Antibody Fv mutations against an IS200-like transposase domain protein

This site asks a binder to cover nonpolar side chains that sit close to several carboxylates, along helices and the loops beside them. Covering nonpolar surface is generally favorable, but acids and backbone groups that lose their water need new partners. The target is a transposase IS200-like domain-containing protein from unclassified Pseudofrankia.

Target sequence: MAGGVWVLIGRADRLLAGSGRPETSVEDYRRVWAAFGRFCDRVGVVEPVPDHIAMFLIDDGADVRALTAWQRFKRRAVTCLFAIDETGVFPGPVRTKKQSGVPAQFAGEFGLRSA

Starting Fv: VH: DVQLQESGPSLVKPSQTLSLTCSVTGDSVADGIWSWIRKFPGNRLEYMGFVNKNGHTHYNPSLKSRISITRDTSKNQYYLDLNSVTTEDTATYYCANFYLEYWGQGTLVTVSA VL: DIVLTQSPATLSVTPGNSVSLSCRASQSVNNILHWYQQKSHESPRLLIKYANQLQSGIPSRFSGSGSGTDFTLSINSVETEDFGMYFCQQQSPFLSTFGGGTKLEIK

Binder residues carry H: for the heavy chain or L: for the light chain, and target residues have no prefix. Numbering is sequential along each chain, not by an antibody scheme. Every structure and binding outcome here is predicted, and none is measured. Each mutant is made from and compared with the template, the best design so far.

In the starting model, heavy-chain residues surround I58 and D59, and CDR-H2 follows the loop from G61 onward. CDR-H3 reaches V43 and M55, while the light chain lies against V45, V49 and the helix from D51 to M55.

With H:F50L/H:Y99R, the Fv is predicted to bind far more loosely than the template. In the template, H:F50 of CDR-H2 rests against I58, and H:Y99 of CDR-H3 lies against V43 and M55 while hydrogen bonding to D59. The mutant has no reliable pose from which to read new contacts. A smaller side chain over I58 or a charge beside V43 could be responsible, and the pair does not separate them.

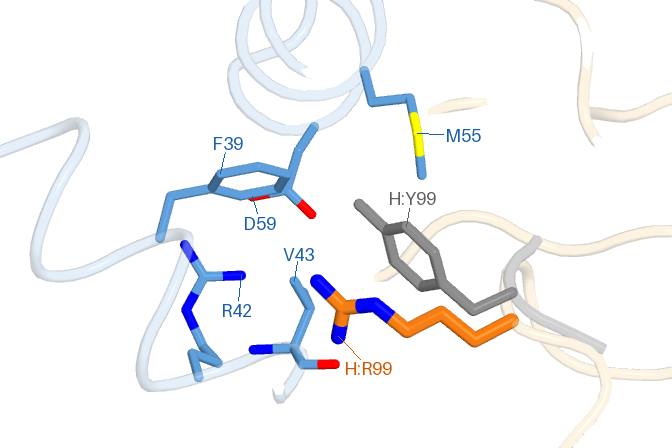
H:Y99R laid onto the template's pose near V43, M55 and D59, with the old side chain gray, the new one orange and target residues blue. Dashes in these pictures mark polar contacts in a single prediction; the description keeps to bonds found in a majority of the models.

The H:Y99K change is predicted to hurt binding severely. Lysine might seem a natural partner for D59, but the complex can no longer be modelled with confidence. A likely reason is that it removes the ring covering V43 and M55 and brings a charge to that nonpolar surface.

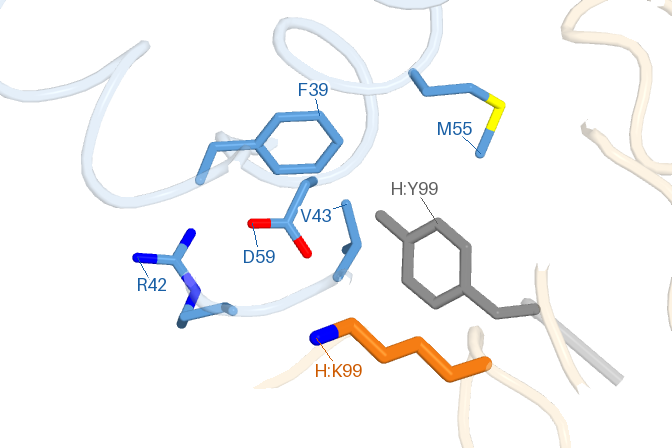
H:Y99K with target residues V43, M55 and D59.

Against the target, the H:N52Y form is expected to perform far worse than the template. This CDR-H2 asparagine fits against G61 and hydrogen bonds to the backbone of G61 and A62. No dependable pose emerges with tyrosine, which is probably too large for the space and cannot reproduce the short amide's bonds.

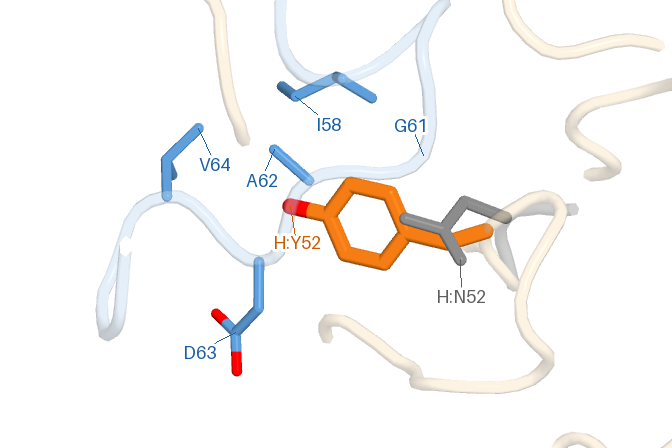
H:N52Y laid onto the template's pose beside I58, G61 and A62.

The H:K53N/H:E101R mutant is judged far worse than the template in predicted binding. H:K53 in CDR-H2 normally bonds to the D59 backbone and leans on D60, while H:E101 in CDR-H3 only grazes V43. The mutations remove a positive charge near two aspartates and reverse a charge near the valine. The mutant's placement is uncertain, and neither mutation can be blamed alone.

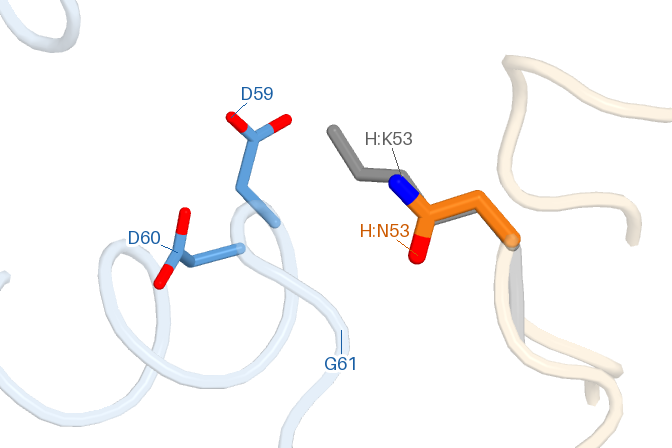
H:K53N with target residues D59, D60 and G61.

For H:I33F, predicted affinity is greatly diminished. The CDR-H1 isoleucine sits against I58 and D59, and its replacement leaves no trustworthy model of the complex. Both side chains are nonpolar, so the likely difficulty is the size and shape of the ring.

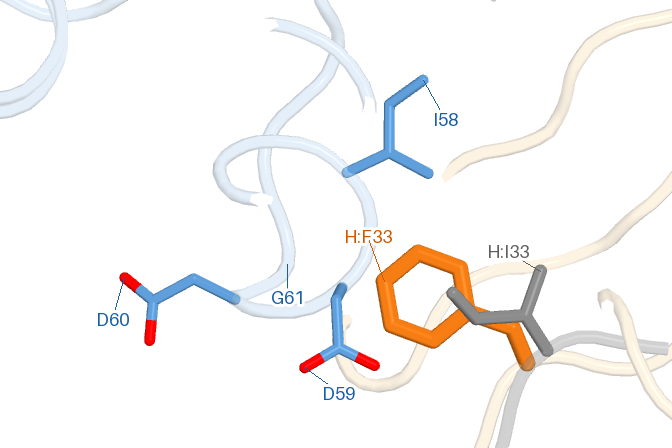
H:I33F with the target stretch from I58 to G61.

The H:N52W mutation badly compromises predicted affinity. The Fv again has no well-defined position on the target. As with tyrosine, a bulky ring replaces the amide that bonds to G61 and A62, supporting the idea that this loop needs a compact polar partner.

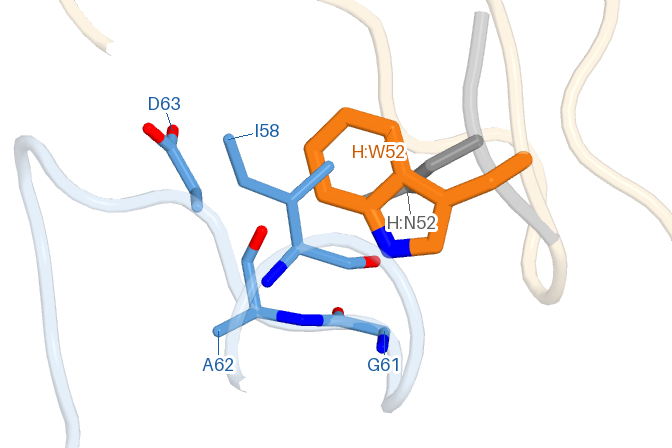
H:N52W with target residues I58, G61, A62 and D63.

With H:F50Y, the Fv is predicted to bind about as well as the template. Either ring lies against I58, and the added hydroxyl finds no new target partner. The mutation is tolerated but not carried forward.

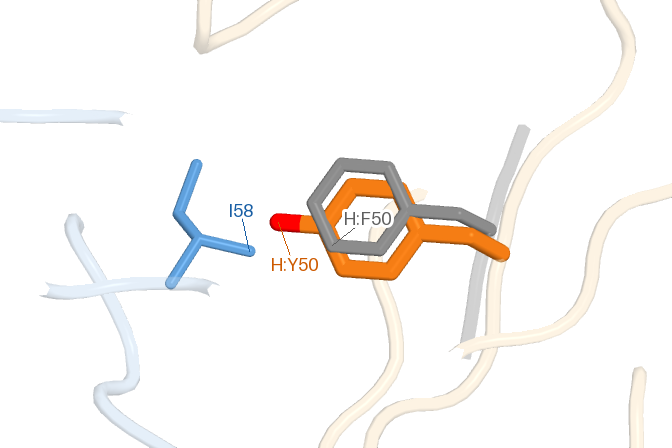
H:F50Y beside target residue I58.

The H:Y99L change is roughly neutral for modelled binding. Leucine keeps the V43 contact while giving up the M55 contact and the hydrogen bond to D59. That bond therefore appears dispensable if a sizeable nonpolar side chain remains. The template keeps tyrosine.

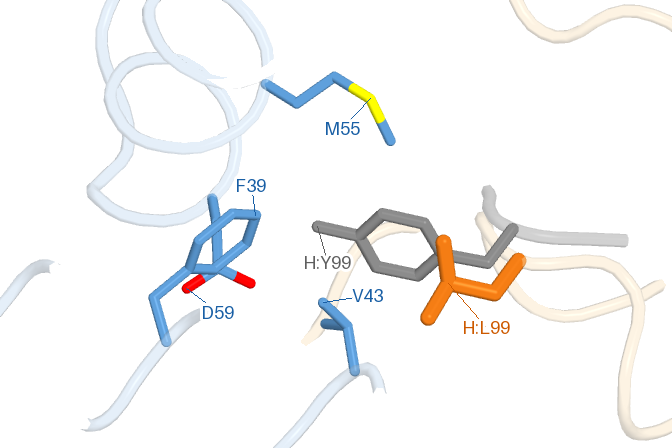
H:Y99L with target residues F39, V43, M55 and D59.

Against the target, the L:N31H form is predicted to perform far better than the template. The CDR-L1 asparagine only brushes E47, V49 and H52, whereas histidine settles against E47 and hydrogen bonds to its backbone. Elsewhere, H:N52 gains a bond to the I58 backbone and L:P93 meets D51. The imidazole seems to span a gap that the amide cannot, perhaps seating the whole Fv better. This mutant becomes the template.

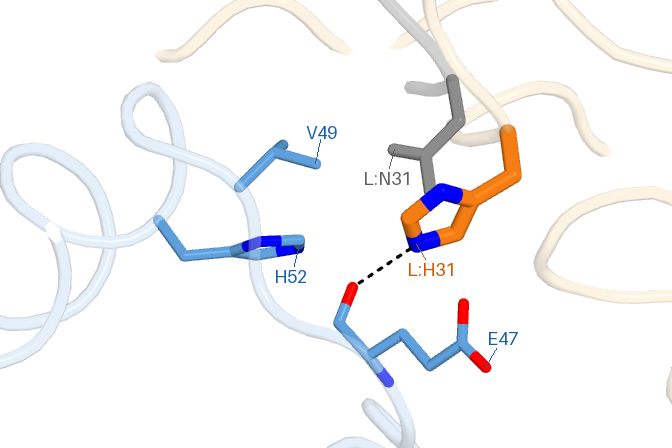
L:N31H with target residues E47, V49 and H52.

The H:Y99T mutant is judged worse than the new template in predicted binding. Threonine still touches V43 but does not bond to D59. L:H31 gains contact with V49, while L:Q53 loses a bond to the G44 backbone and L:F94 loses contact with I58. Since leucine also lacks the D59 bond, threonine's smaller nonpolar surface is the likelier cause.

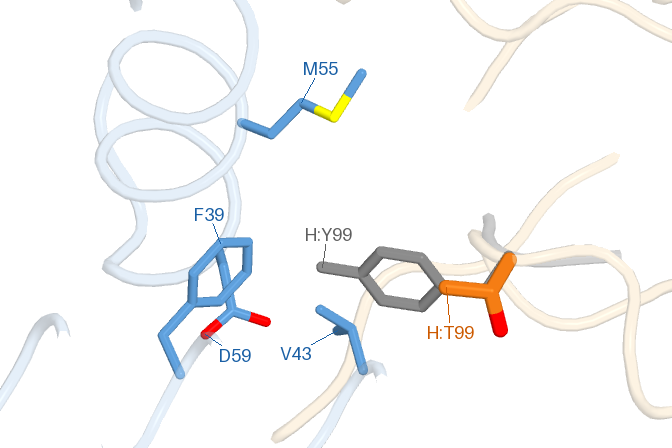
H:Y99T with target residues F39, V43, M55 and D59.

For H:Y99E, computed affinity falls far below the template's. The V43 contact survives, but a carboxylate now sits close to D59 in place of a hydrogen-bond partner, and the two presumably repel. Together with the lysine result, this suggests that neither sign of charge suits the position.

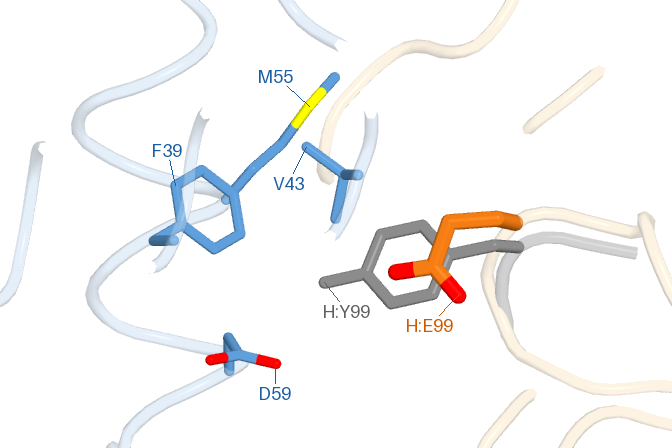
H:Y99E with target residues F39, V43, M55 and D59.

The L:Q91S mutation compromises predicted affinity. Glutamine in CDR-L3 lies against M55, which the shorter serine scarcely reaches. I58 also loses its backbone bond with H:N52 and its contact with L:F94, so shortening this side chain may loosen the fit along the helix.

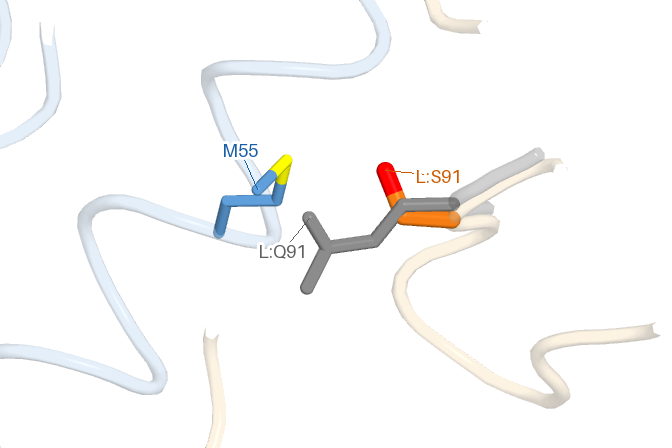
L:Q91S beside target residue M55.

With H:N54S/L:F94H, the Fv is expected to bind more loosely than the template. In CDR-H2, serine preserves the asparagine's contact and backbone bond with G61. In CDR-L3, histidine makes no lasting contact where phenylalanine covers I58 and V64. H:K53 gains a salt bridge to D59 but leaves D60 and G61, and H:N52 loses its bond to I58. The lost nonpolar cover is a plausible cause, though neither mutation is tested alone.

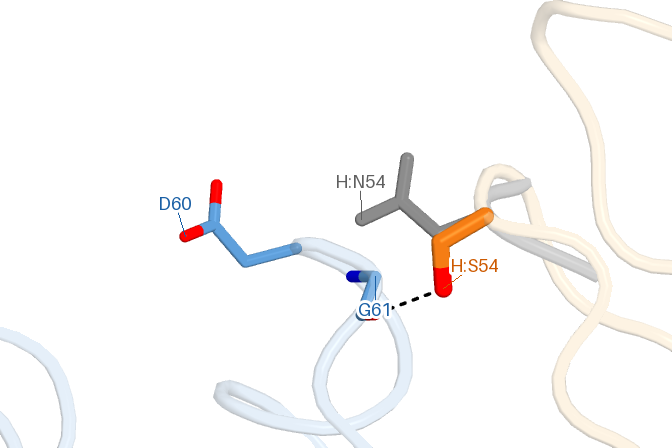
H:N54S with target residues D60 and G61.

The H:F98Y change is predicted to help binding. This CDR-H3 phenylalanine rests on I58, while tyrosine makes only glancing contact with M55 and I58. Its hydroxyl shows no new bond to the target, so the contacts do not explain the gain. H:F98Y joins L:N31H in the template.

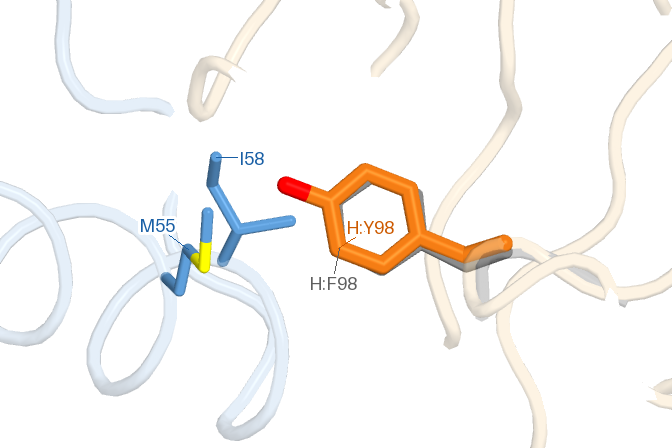
H:F98Y with target residues M55 and I58.

Against the target, the H:H56F/L:I32V form is predicted to perform better than the template. Phenylalanine in CDR-H2 keeps the histidine's contacts with A62 and D63 and adds V64. Valine in CDR-L1 only skims V49 and H52, which isoleucine touches firmly. H:Y99 also regains M55, and L:Y50 forms a hydrogen bond to H52. More nonpolar cover on the loop and more room near H52 could each contribute, and both mutations are carried forward.

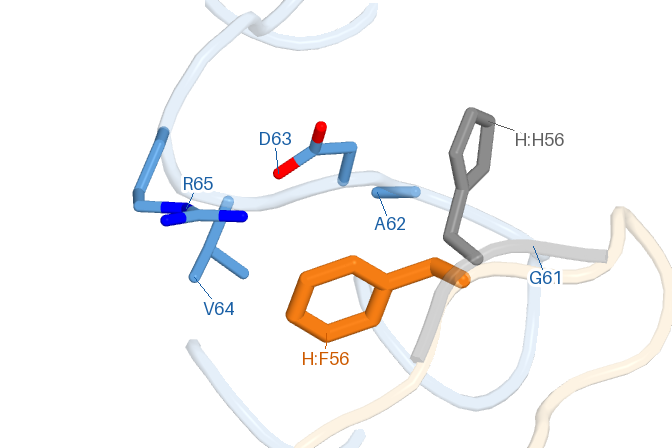
H:H56F with the target stretch from G61 to R65.

The H:N52R mutant is judged far worse than the template in predicted binding. Here the asparagine fits against G61 and bonds to the backbone of I58 and A62. Arginine yields no credible pose despite the nearby acids. Like tyrosine and tryptophan, it is probably too large, and the template is unchanged.

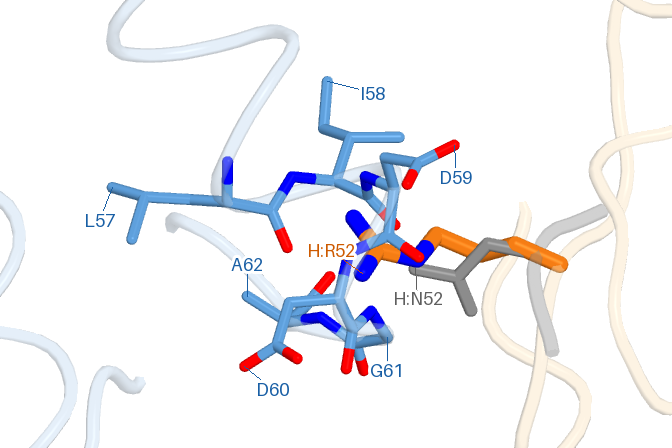
H:N52R laid onto the template's pose beside I58, D59, G61 and A62.

The best design overall is H:H56F/H:F98Y/L:N31H/L:I32V. Its interface is modelled with confidence, and it is predicted to bind far better than the starting Fv.

Final Fv: VH: DVQLQESGPSLVKPSQTLSLTCSVTGDSVADGIWSWIRKFPGNRLEYMGFVNKNGFTHYNPSLKSRISITRDTSKNQYYLDLNSVTTEDTATYYCANYYLEYWGQGTLVTVSA VL: DIVLTQSPATLSVTPGNSVSLSCRASQSVNHVLHWYQQKSHESPRLLIKYANQLQSGIPSRFSGSGSGTDFTLSINSVETEDFGMYFCQQQSPFLSTFGGGTKLEIK

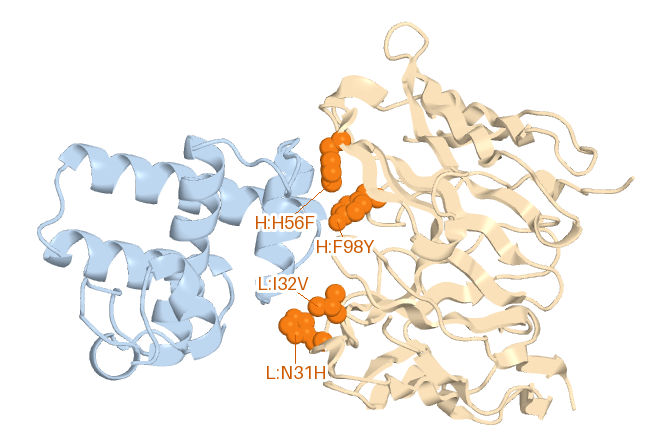
The whole final complex, with the target pale blue, the binder pale orange and the side chains that differ from the start as orange spheres.

The predictions favor a binder that covers the target's nonpolar side chains and hydrogen bonds to its backbone. H:I33, a phenylalanine or tyrosine at H:50, and L:F94 cover I58. L:Q91, L:P93 and, in the final model, H:Y98 meet M55. H:99 suits a large uncharged side chain against V43, either tyrosine or leucine. Among the backbone partners, the models favor histidine at L:31 for E47 and asparagine at H:52 for I58 and A62, with H:N54 holding G61. Phenylalanine at H:56 and valine at L:32 are favored as a pair.

The predictions argue against bulky replacements at H:52, phenylalanine at H:33, and short side chains at L:91 or H:99. They also disfavor either charge at H:99, where the nearby D59 is not reason enough to add a basic residue.